Antibody recognition of a strand and loop surface on a UPF0235 protein

A surface of β-strands and loops poses a mixed chemical problem: it presents hydrocarbon, charged side chains and exposed backbone close together, and a binder must repay each polar group for the water it loses. The target here is UPF0235 protein A2731_00670, from the bacterial candidate phyla, and the binder is an antibody Fv. All structures and binding effects come from computation, not measurement.

Target sequence: MTKDILIKVTPGASRDKIIEETENYLKIKIKATPTKGRANKALIKFLAEKYKIPASQIEIIKGLTSRNKLVRIYFI

Starting antibody: VH: EVQLVQSGGGLVKPGGSLRLSCAASGITLINYGMSWVRQAPGKGLEWVSVIERRGNTDYADSVKGRFTISRDNSKNTLYLQMNSLRAEDTAVYYCARDEYDKETDKDKTYWGQGTLVTVSS VL: DIQMTQSPSSLSASVGDRVTITCRASQSPFDFLNWYQQKPGKAPKLLIYAASKLQSGVPSRFSGSGSETEFTLTISSLHPDDFATYYCQQSFINGRMTFGQGTKVEIK

Predicted complex (target, then binder):
Amino acid sequence: MTKDILIKVTPGASRDKIIEETENYLKIKIKATPTKGRANKALIKFLAEKYKIPASQIEIIKGLTSRNKLVRIYFI
Amino acid sequence: EVQLVQSGGGLVKPGGSLRLSCAASGITLINYGMSWVRQAPGKGLEWVSVIERRGNTDYADSVKGRFTISRDNSKNTLYLQMNSLRAEDTAVYYCARDEYDKETDKDKTYWGQGTLVTVSS
Amino acid sequence: DIQMTQSPSSLSASVGDRVTITCRASQSPFDFLNWYQQKPGKAPKLLIYAASKLQSGVPSRFSGSGSETEFTLTISSLHPDDFATYYCQQSFINGRMTFGQGTKVEIK
């Protein structure tokens, strides 16, 4: 089973927090430097903790360098 | 050069079966989703099915239980097995490949040339 | 499911005209929205991805805008090669490719 979620990410926050959440999208702020890759790693870590799943079950399938990301979550 | 070459279409009676093939060259199928999209004569584009890079599949309600998407990585080929065919399934069937370049954050798609399936008594 | 509604369904225009096609989504795909061109007997061709990004090899007279539930494809000055059917599409909610019903651009 999989679920696709649209995520808008704002890096460089003082802490991770959810700004808005609906069934199909999530707007979040992430406590990570706005360098490429670090924000993505922080996002994956945040989602792993939120959904209580291993990071290996979370994939950014589009938007690697964009604030708008399409994320696929694999639920076992 | 990436190419998607389709085969397996034709005329079939209602209740019959066909298997469509979409052979990829110039790139492998394993890194991206592959889809089937159909277009009835004079109508718009209608999504049929997808197989994603990890093998998970999904289908339009109109074909669920009758059509099966699959791929053979050793032949670099996508398939659509169509069973219990109906007149409403008459269409040109396209395979499509979504490509996302992780380094440039750019999209593009590749489409096969289309294969006509006619379901008629 | 996201419903995609295009307007108009068809239009007649002359070479050199500015053409605008609108697509409304029943819920926002953010900017994950594509525009395709299709000529009779041919496969669809991607013109615009991510709402506003021009695909390689597509003339600059094509442009896209929008980022919420309303998106626009504009052809700034219509060429003979541009008489075709245009589709908006998203594939990013629920993993499905969802197309608008199409807009046919015909010669006046």

Antibody residues are marked HC (heavy chain) or LC (light chain) and numbered sequentially along each chain; unmarked residues are the target's. Each mutant is built on and compared with the working design, the best so far.

The first mutant is HC G33→E + HC E52→L. The glycine makes no steady contact, while the glutamate packs against R72 and forms a salt bridge with it. Given these mutations, the antibody is predicted to bind better. HC E33 takes over the salt bridge, and HC L52 rests on T2 and R72. The pair plausibly adds nonpolar contact while keeping the arginine's charge compensated. Both mutations enter the working design.

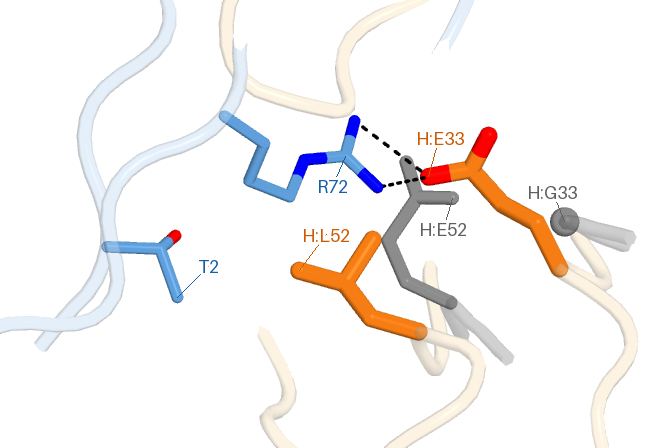
HC G33→E and HC E52→L beside T2 and R72, with old side chains gray, new ones orange and target residues blue. Only one of the repeated predictions is pictured each time, with dashes for its possible hydrogen bonds; the discussion ignores those that don't recur across predictions.

In HC R54→K + LC N94→G, the arginine hydrogen-bonds to Q57 and the S56 backbone and lies against Y74; the asparagine hydrogen-bonds with D4. What the pair produces is weaker predicted binding. The lysine keeps only Y74, and the glycine only its backbone bond to D4. Either loss could contribute.

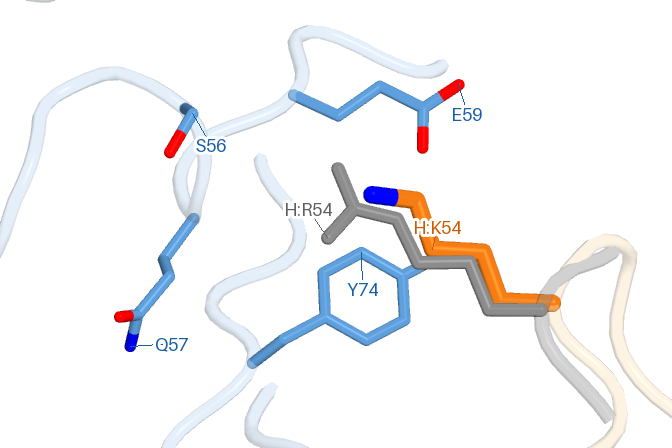
HC R54→K with S56, Q57, E59 and Y74.

HC Y100→I + LC D31→G replaces a tyrosine that covers I61, K62 and L64 and bonds to the G63 and L64 backbone, and an aspartate bonded to N68. This mutant is predicted to be far worse. Isoleucine only grazes I61, and glycine holds no contact. Hydrophobicity alone apparently cannot replace a ring with a well-placed hydroxyl, though the lost N68 bond may also matter.

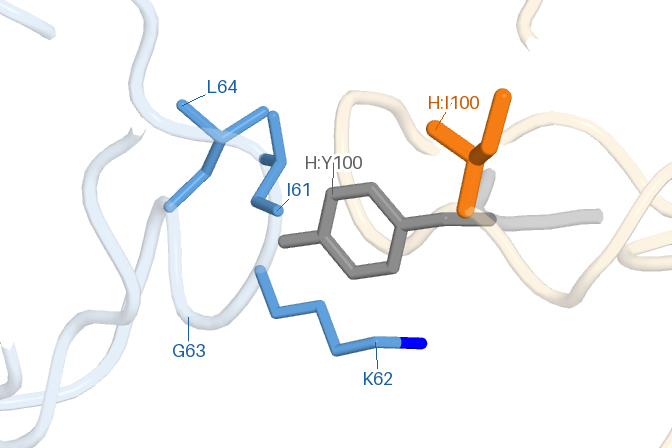
HC Y100→I with I61, K62, G63 and L64.

In LC F30→Y + LC S91→R, the phenylalanine lies across L6, I7, K8, Y25 and N68, and the serine skims K62 and L70. The computed effect is a reduction in binding. Tyrosine preserves the ring's contacts, but arginine brings positive charge close to K62, making repulsion a plausible cause.

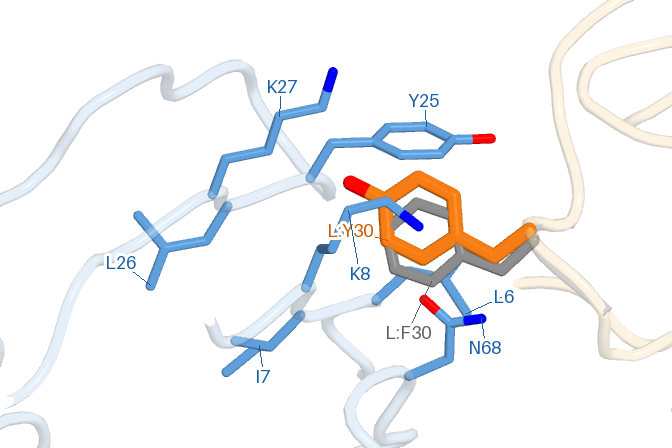
LC F30→Y with L6, I7, K8, Y25 and N68.

HC R54→K + HC D98→Y alters the arginine touching S56, Q57 and Y74, and an aspartate salt-bridged to K62. With these changes, the antibody is expected to bind about as well as before. The lysine again retains only Y74, while the tyrosine packs on and hydrogen-bonds to K62, and HC K102 gains a salt bridge with E59. Gains may offset losses; the working design stands.

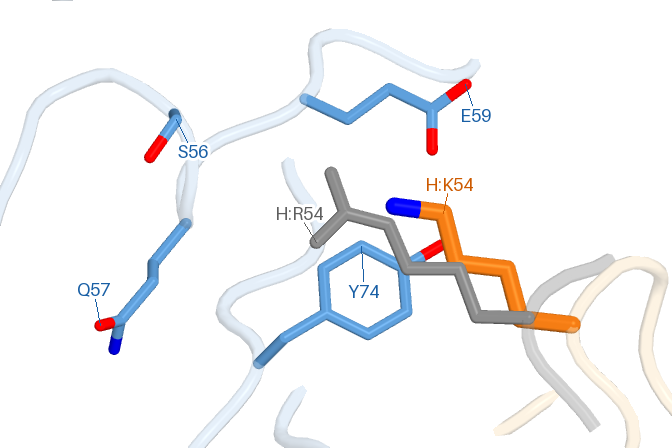
HC R54→K beside S56, Q57, E59 and Y74.

HC D107→N + LC F32→Y changes another salt-bridge partner of K62 and a ring seated among L6, K62, N68, K69 and L70. The predicted result is much weaker binding. Asparagine touches K62 without balancing its charge. Tyrosine bonds to the G63 and N68 backbone, but LC D31 lets go of N68. The new bonds seemingly fail to repay these losses.

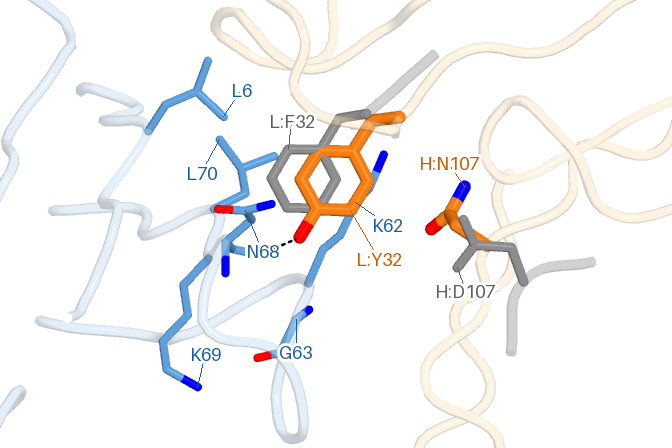
HC D107→N and LC F32→Y with L6, K62, G63 and N68 to L70.

HC Y100→S + LC F32→L replaces the rings on either side of K62, one reaching I61 and L64, the other L6 and N68 to L70. Modelled binding is far worse than the working design's. Serine makes no steady contact, and leucine reaches only L6, K62 and L70. HC E99 gains a salt bridge to K62, which apparently cannot replace the lost packing and backbone bonds.

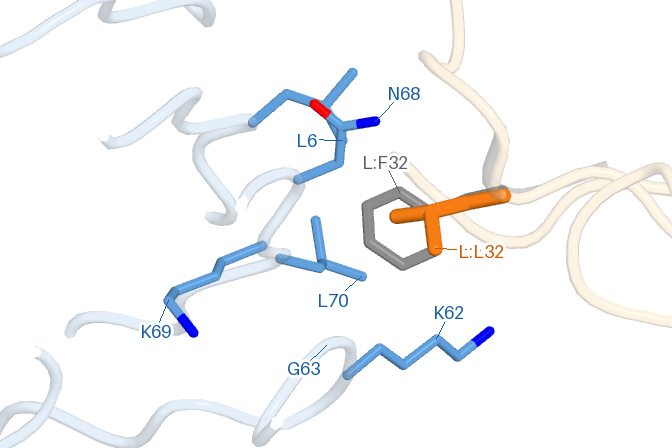
LC F32→L with L6, K62, G63 and N68 to L70.

LC S91→D + LC N94→K alters the serine near K62 and L70 and the asparagine bonded to D4. The expected effect is a large reduction in binding. Aspartate forms a salt bridge with K62, while lysine keeps only the backbone bond to D4. Burying another carboxylate where HC D98 and HC D107 already serve K62 may cost more than it returns.

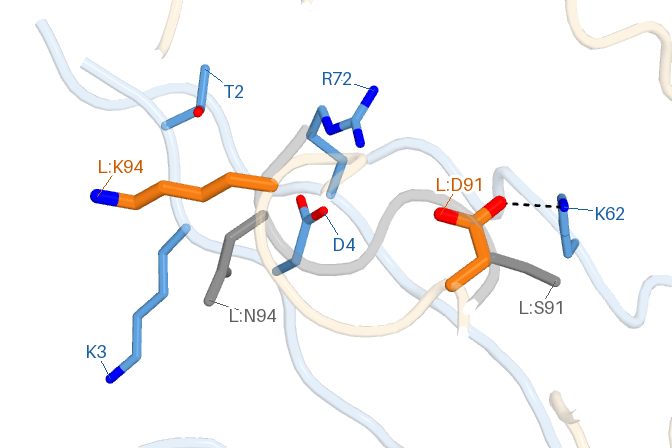
LC S91→D and LC N94→K with T2, K3, D4, K62 and R72.

In LC S91→T + LC G95→S, both original residues touch the target lightly, the serine at K62 and L70 and the glycine at D4 and R72. So modified, the antibody is predicted to bind worse. Threonine adds no contact, and the new serine bonds to R72, while HC D105 loses its bond to G63. The contacts offer no clear explanation.

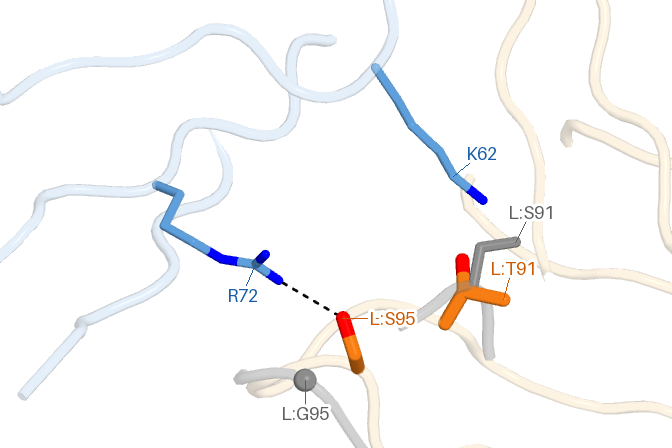
LC S91→T and LC G95→S with K62 and R72.

HC D105→S + LC N94→I replaces an aspartate bonded to the backbone from G63 to T65 and to the T65 side chain, along with the asparagine at D4. The pair produces far weaker predicted binding. No reliable bound structure emerges, so blaming the removal of these polar anchors remains conjecture.

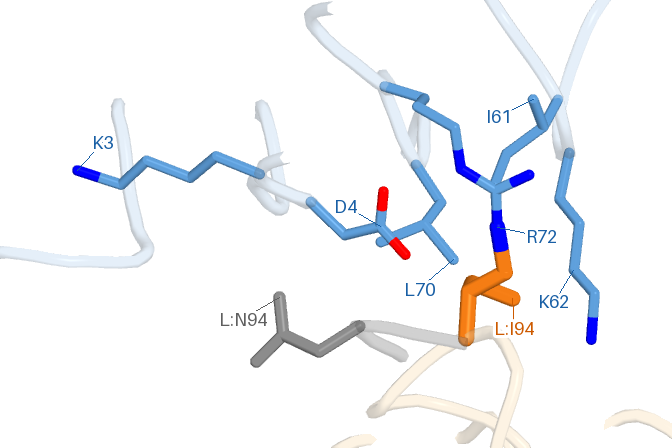
LC N94→I with K3, D4, I61, K62, L70 and R72.

LC F32→Q + LC G95→N changes the ring between L6, K62 and L70 and the glycine near D4 and R72. The prediction is far worse than for the working design. Asparagine bonds to T2, but glutamine merely brushes L70, and HC D98 and HC D105 lose polar contacts. The ring may help position its neighbors as well as cover hydrocarbon.

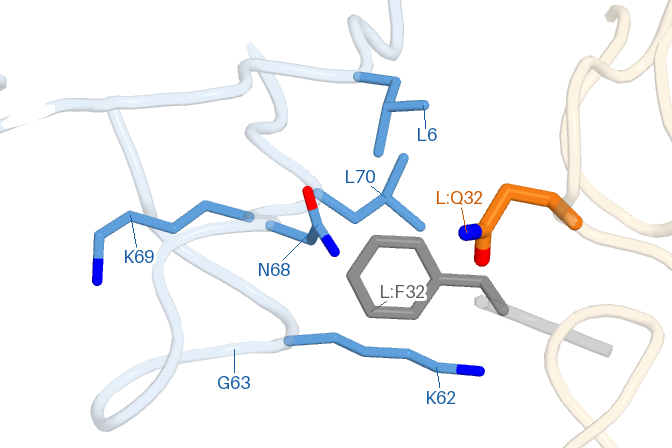
LC F32→Q with L6, K62, G63 and N68 to L70.

LC F32→Y + LC F92→Y adds hydroxyls to that same ring and to one lightly touching D4, K62, L70 and R72. The modelled effect is reduced binding. LC Y32 bonds to the N68 backbone, LC Y92 remains peripheral, and HC D105 loses its bonds to G63 and L64. A hydroxyl at LC 32 may disturb the fit around this loop.

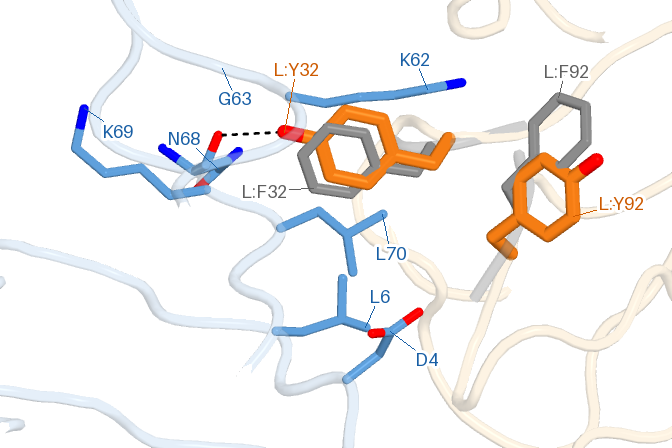
LC F32→Y and LC F92→Y with D4, L6, K62, N68 and L70.

In HC K102→L + LC S91→D, the lysine rests on L64 and the serine lies near K62 and L70. An antibody with both changes is expected to bind far worse. Leucine reaches I61 as well as L64, and aspartate again pairs with K62, but HC Y100 loses its hold on L64. Both mutants containing LC D91 fare poorly, casting suspicion on it without isolating it.

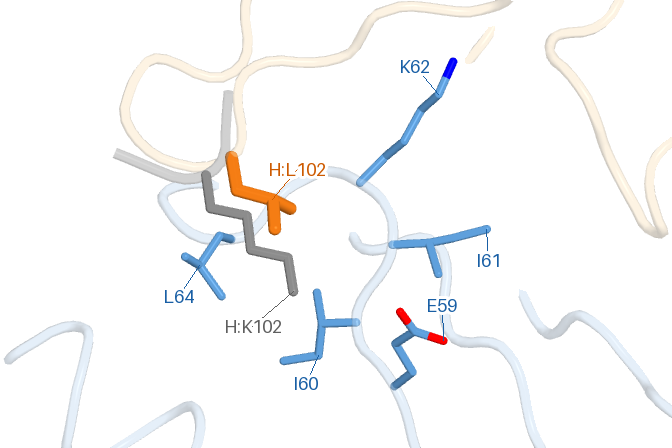
HC K102→L with E59, I60, I61, K62 and L64.

HC N56→F + LC F30→L replaces an asparagine resting on T2 and the ring spanning L6 to K8, Y25 and N68. What this produces is tighter predicted binding. Phenylalanine packs on T2, leucine keeps L6, Y25 and N68, and LC N94 gains hydrogen bonds to T2. A better fit around the target's N terminus may be responsible, though neither mutation can be credited alone. Both join the working design.

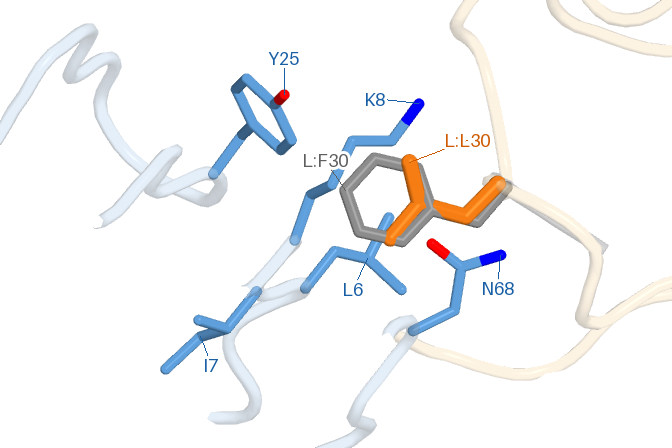
LC F30→L with L6, I7, K8, Y25 and N68.

HC K102→M + LC P29→F alters the lysine on L64 and a proline grazing L6. Against the updated working design, computed binding is worse. The replacements touch the same residues, so contacts explain little; losing the lysine's charge or the proline's rigidity could matter.

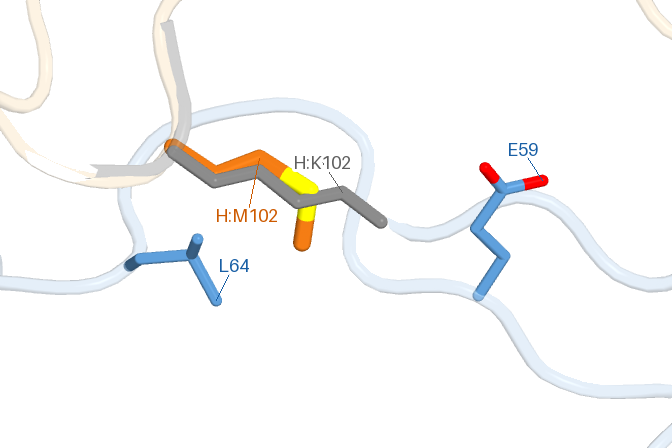
HC K102→M with E59 and L64.

In LC S28→D + LC L30→I, the serine skims L6 and the leucine packs on L6, Y25 and N68. The predicted effect is a reduction in binding. Aspartate barely meets L6 and Y25, while isoleucine extends its packing to I7 and K8. Broader contact evidently need not help, and the cause is unclear.

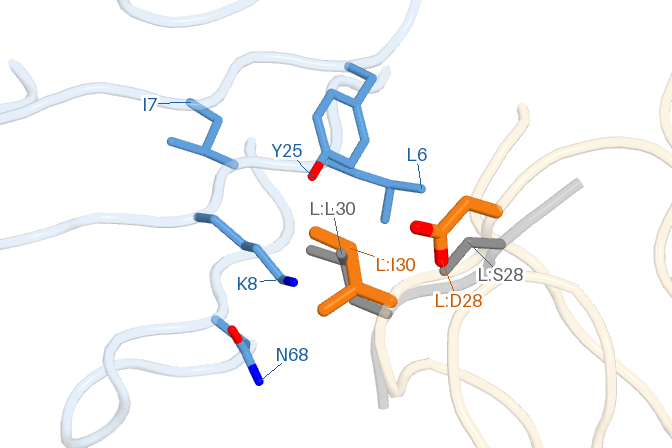
LC S28→D and LC L30→I with L6, I7, K8, Y25 and N68.

HC Y100→H + LC F32→Y changes the tyrosine on I61 to L64 and the phenylalanine among L6, K62 and N68 to L70. With this pair, the antibody is predicted to bind far worse. Histidine only brushes K62. The new tyrosine gains backbone bonds but leaves L70, and HC D98 and HC D105 lose contacts. Aromatic character alone seems insufficient to preserve the fit.

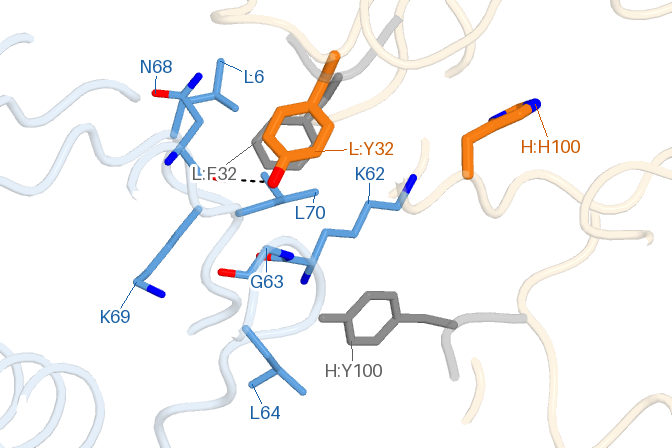
HC Y100→H and LC F32→Y with L6, K62 to L64 and N68 to L70.

The best design overall carries HC G33→E + HC E52→L + HC N56→F + LC F30→L. Its interface is confidently modelled, and it is predicted to bind far better than the starting antibody.

Final antibody: VH: EVQLVQSGGGLVKPGGSLRLSCAASGITLINYEMSWVRQAPGKGLEWVSVILRRGFTDYADSVKGRFTISRDNSKNTLYLQMNSLRAEDTAVYYCARDEYDKETDKDKTYWGQGTLVTVSS VL: DIQMTQSPSSLSASVGDRVTITCRASQSPLDFLNWYQQKPGKAPKLLIYAASKLQSGVPSRFSGSGSETEFTLTISSLHPDDFATYYCQQSFINGRMTFGQGTKVEIK

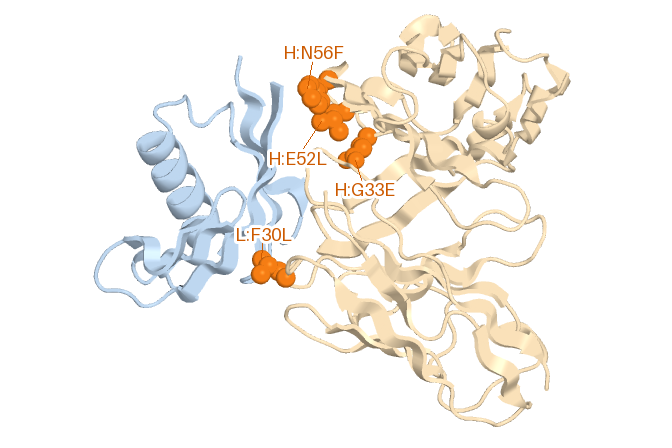
The final complex, with the target pale blue, the antibody pale orange and the changed side chains as orange spheres.

The predictions favor preserving the grip on the region from I61 to L70: tyrosine at HC 100 and aspartate at HC 105 for the loop backbone, phenylalanine at LC 32 for L6, K62 and L70, and aspartate at HC 107 for K62. HC D98 also serves K62, though tyrosine there appears tolerable. Toward the edges, they favor glutamate at HC 33 for R72, nonpolar side chains at HC 52 and HC 56 against T2, leucine at LC 30 over L6 and Y25, and asparagine at LC 94 to bond with the N-terminal strand. They disfavor shrinking the central rings, adding a hydroxyl at LC 32, placing either charge at LC 91, and exchanging HC K102 for a nonpolar residue. Because every mutation is tested with a partner, these preferences remain inferences, but they suggest that a new salt bridge or hydrogen bond is seldom worth disturbing the existing fit around K62.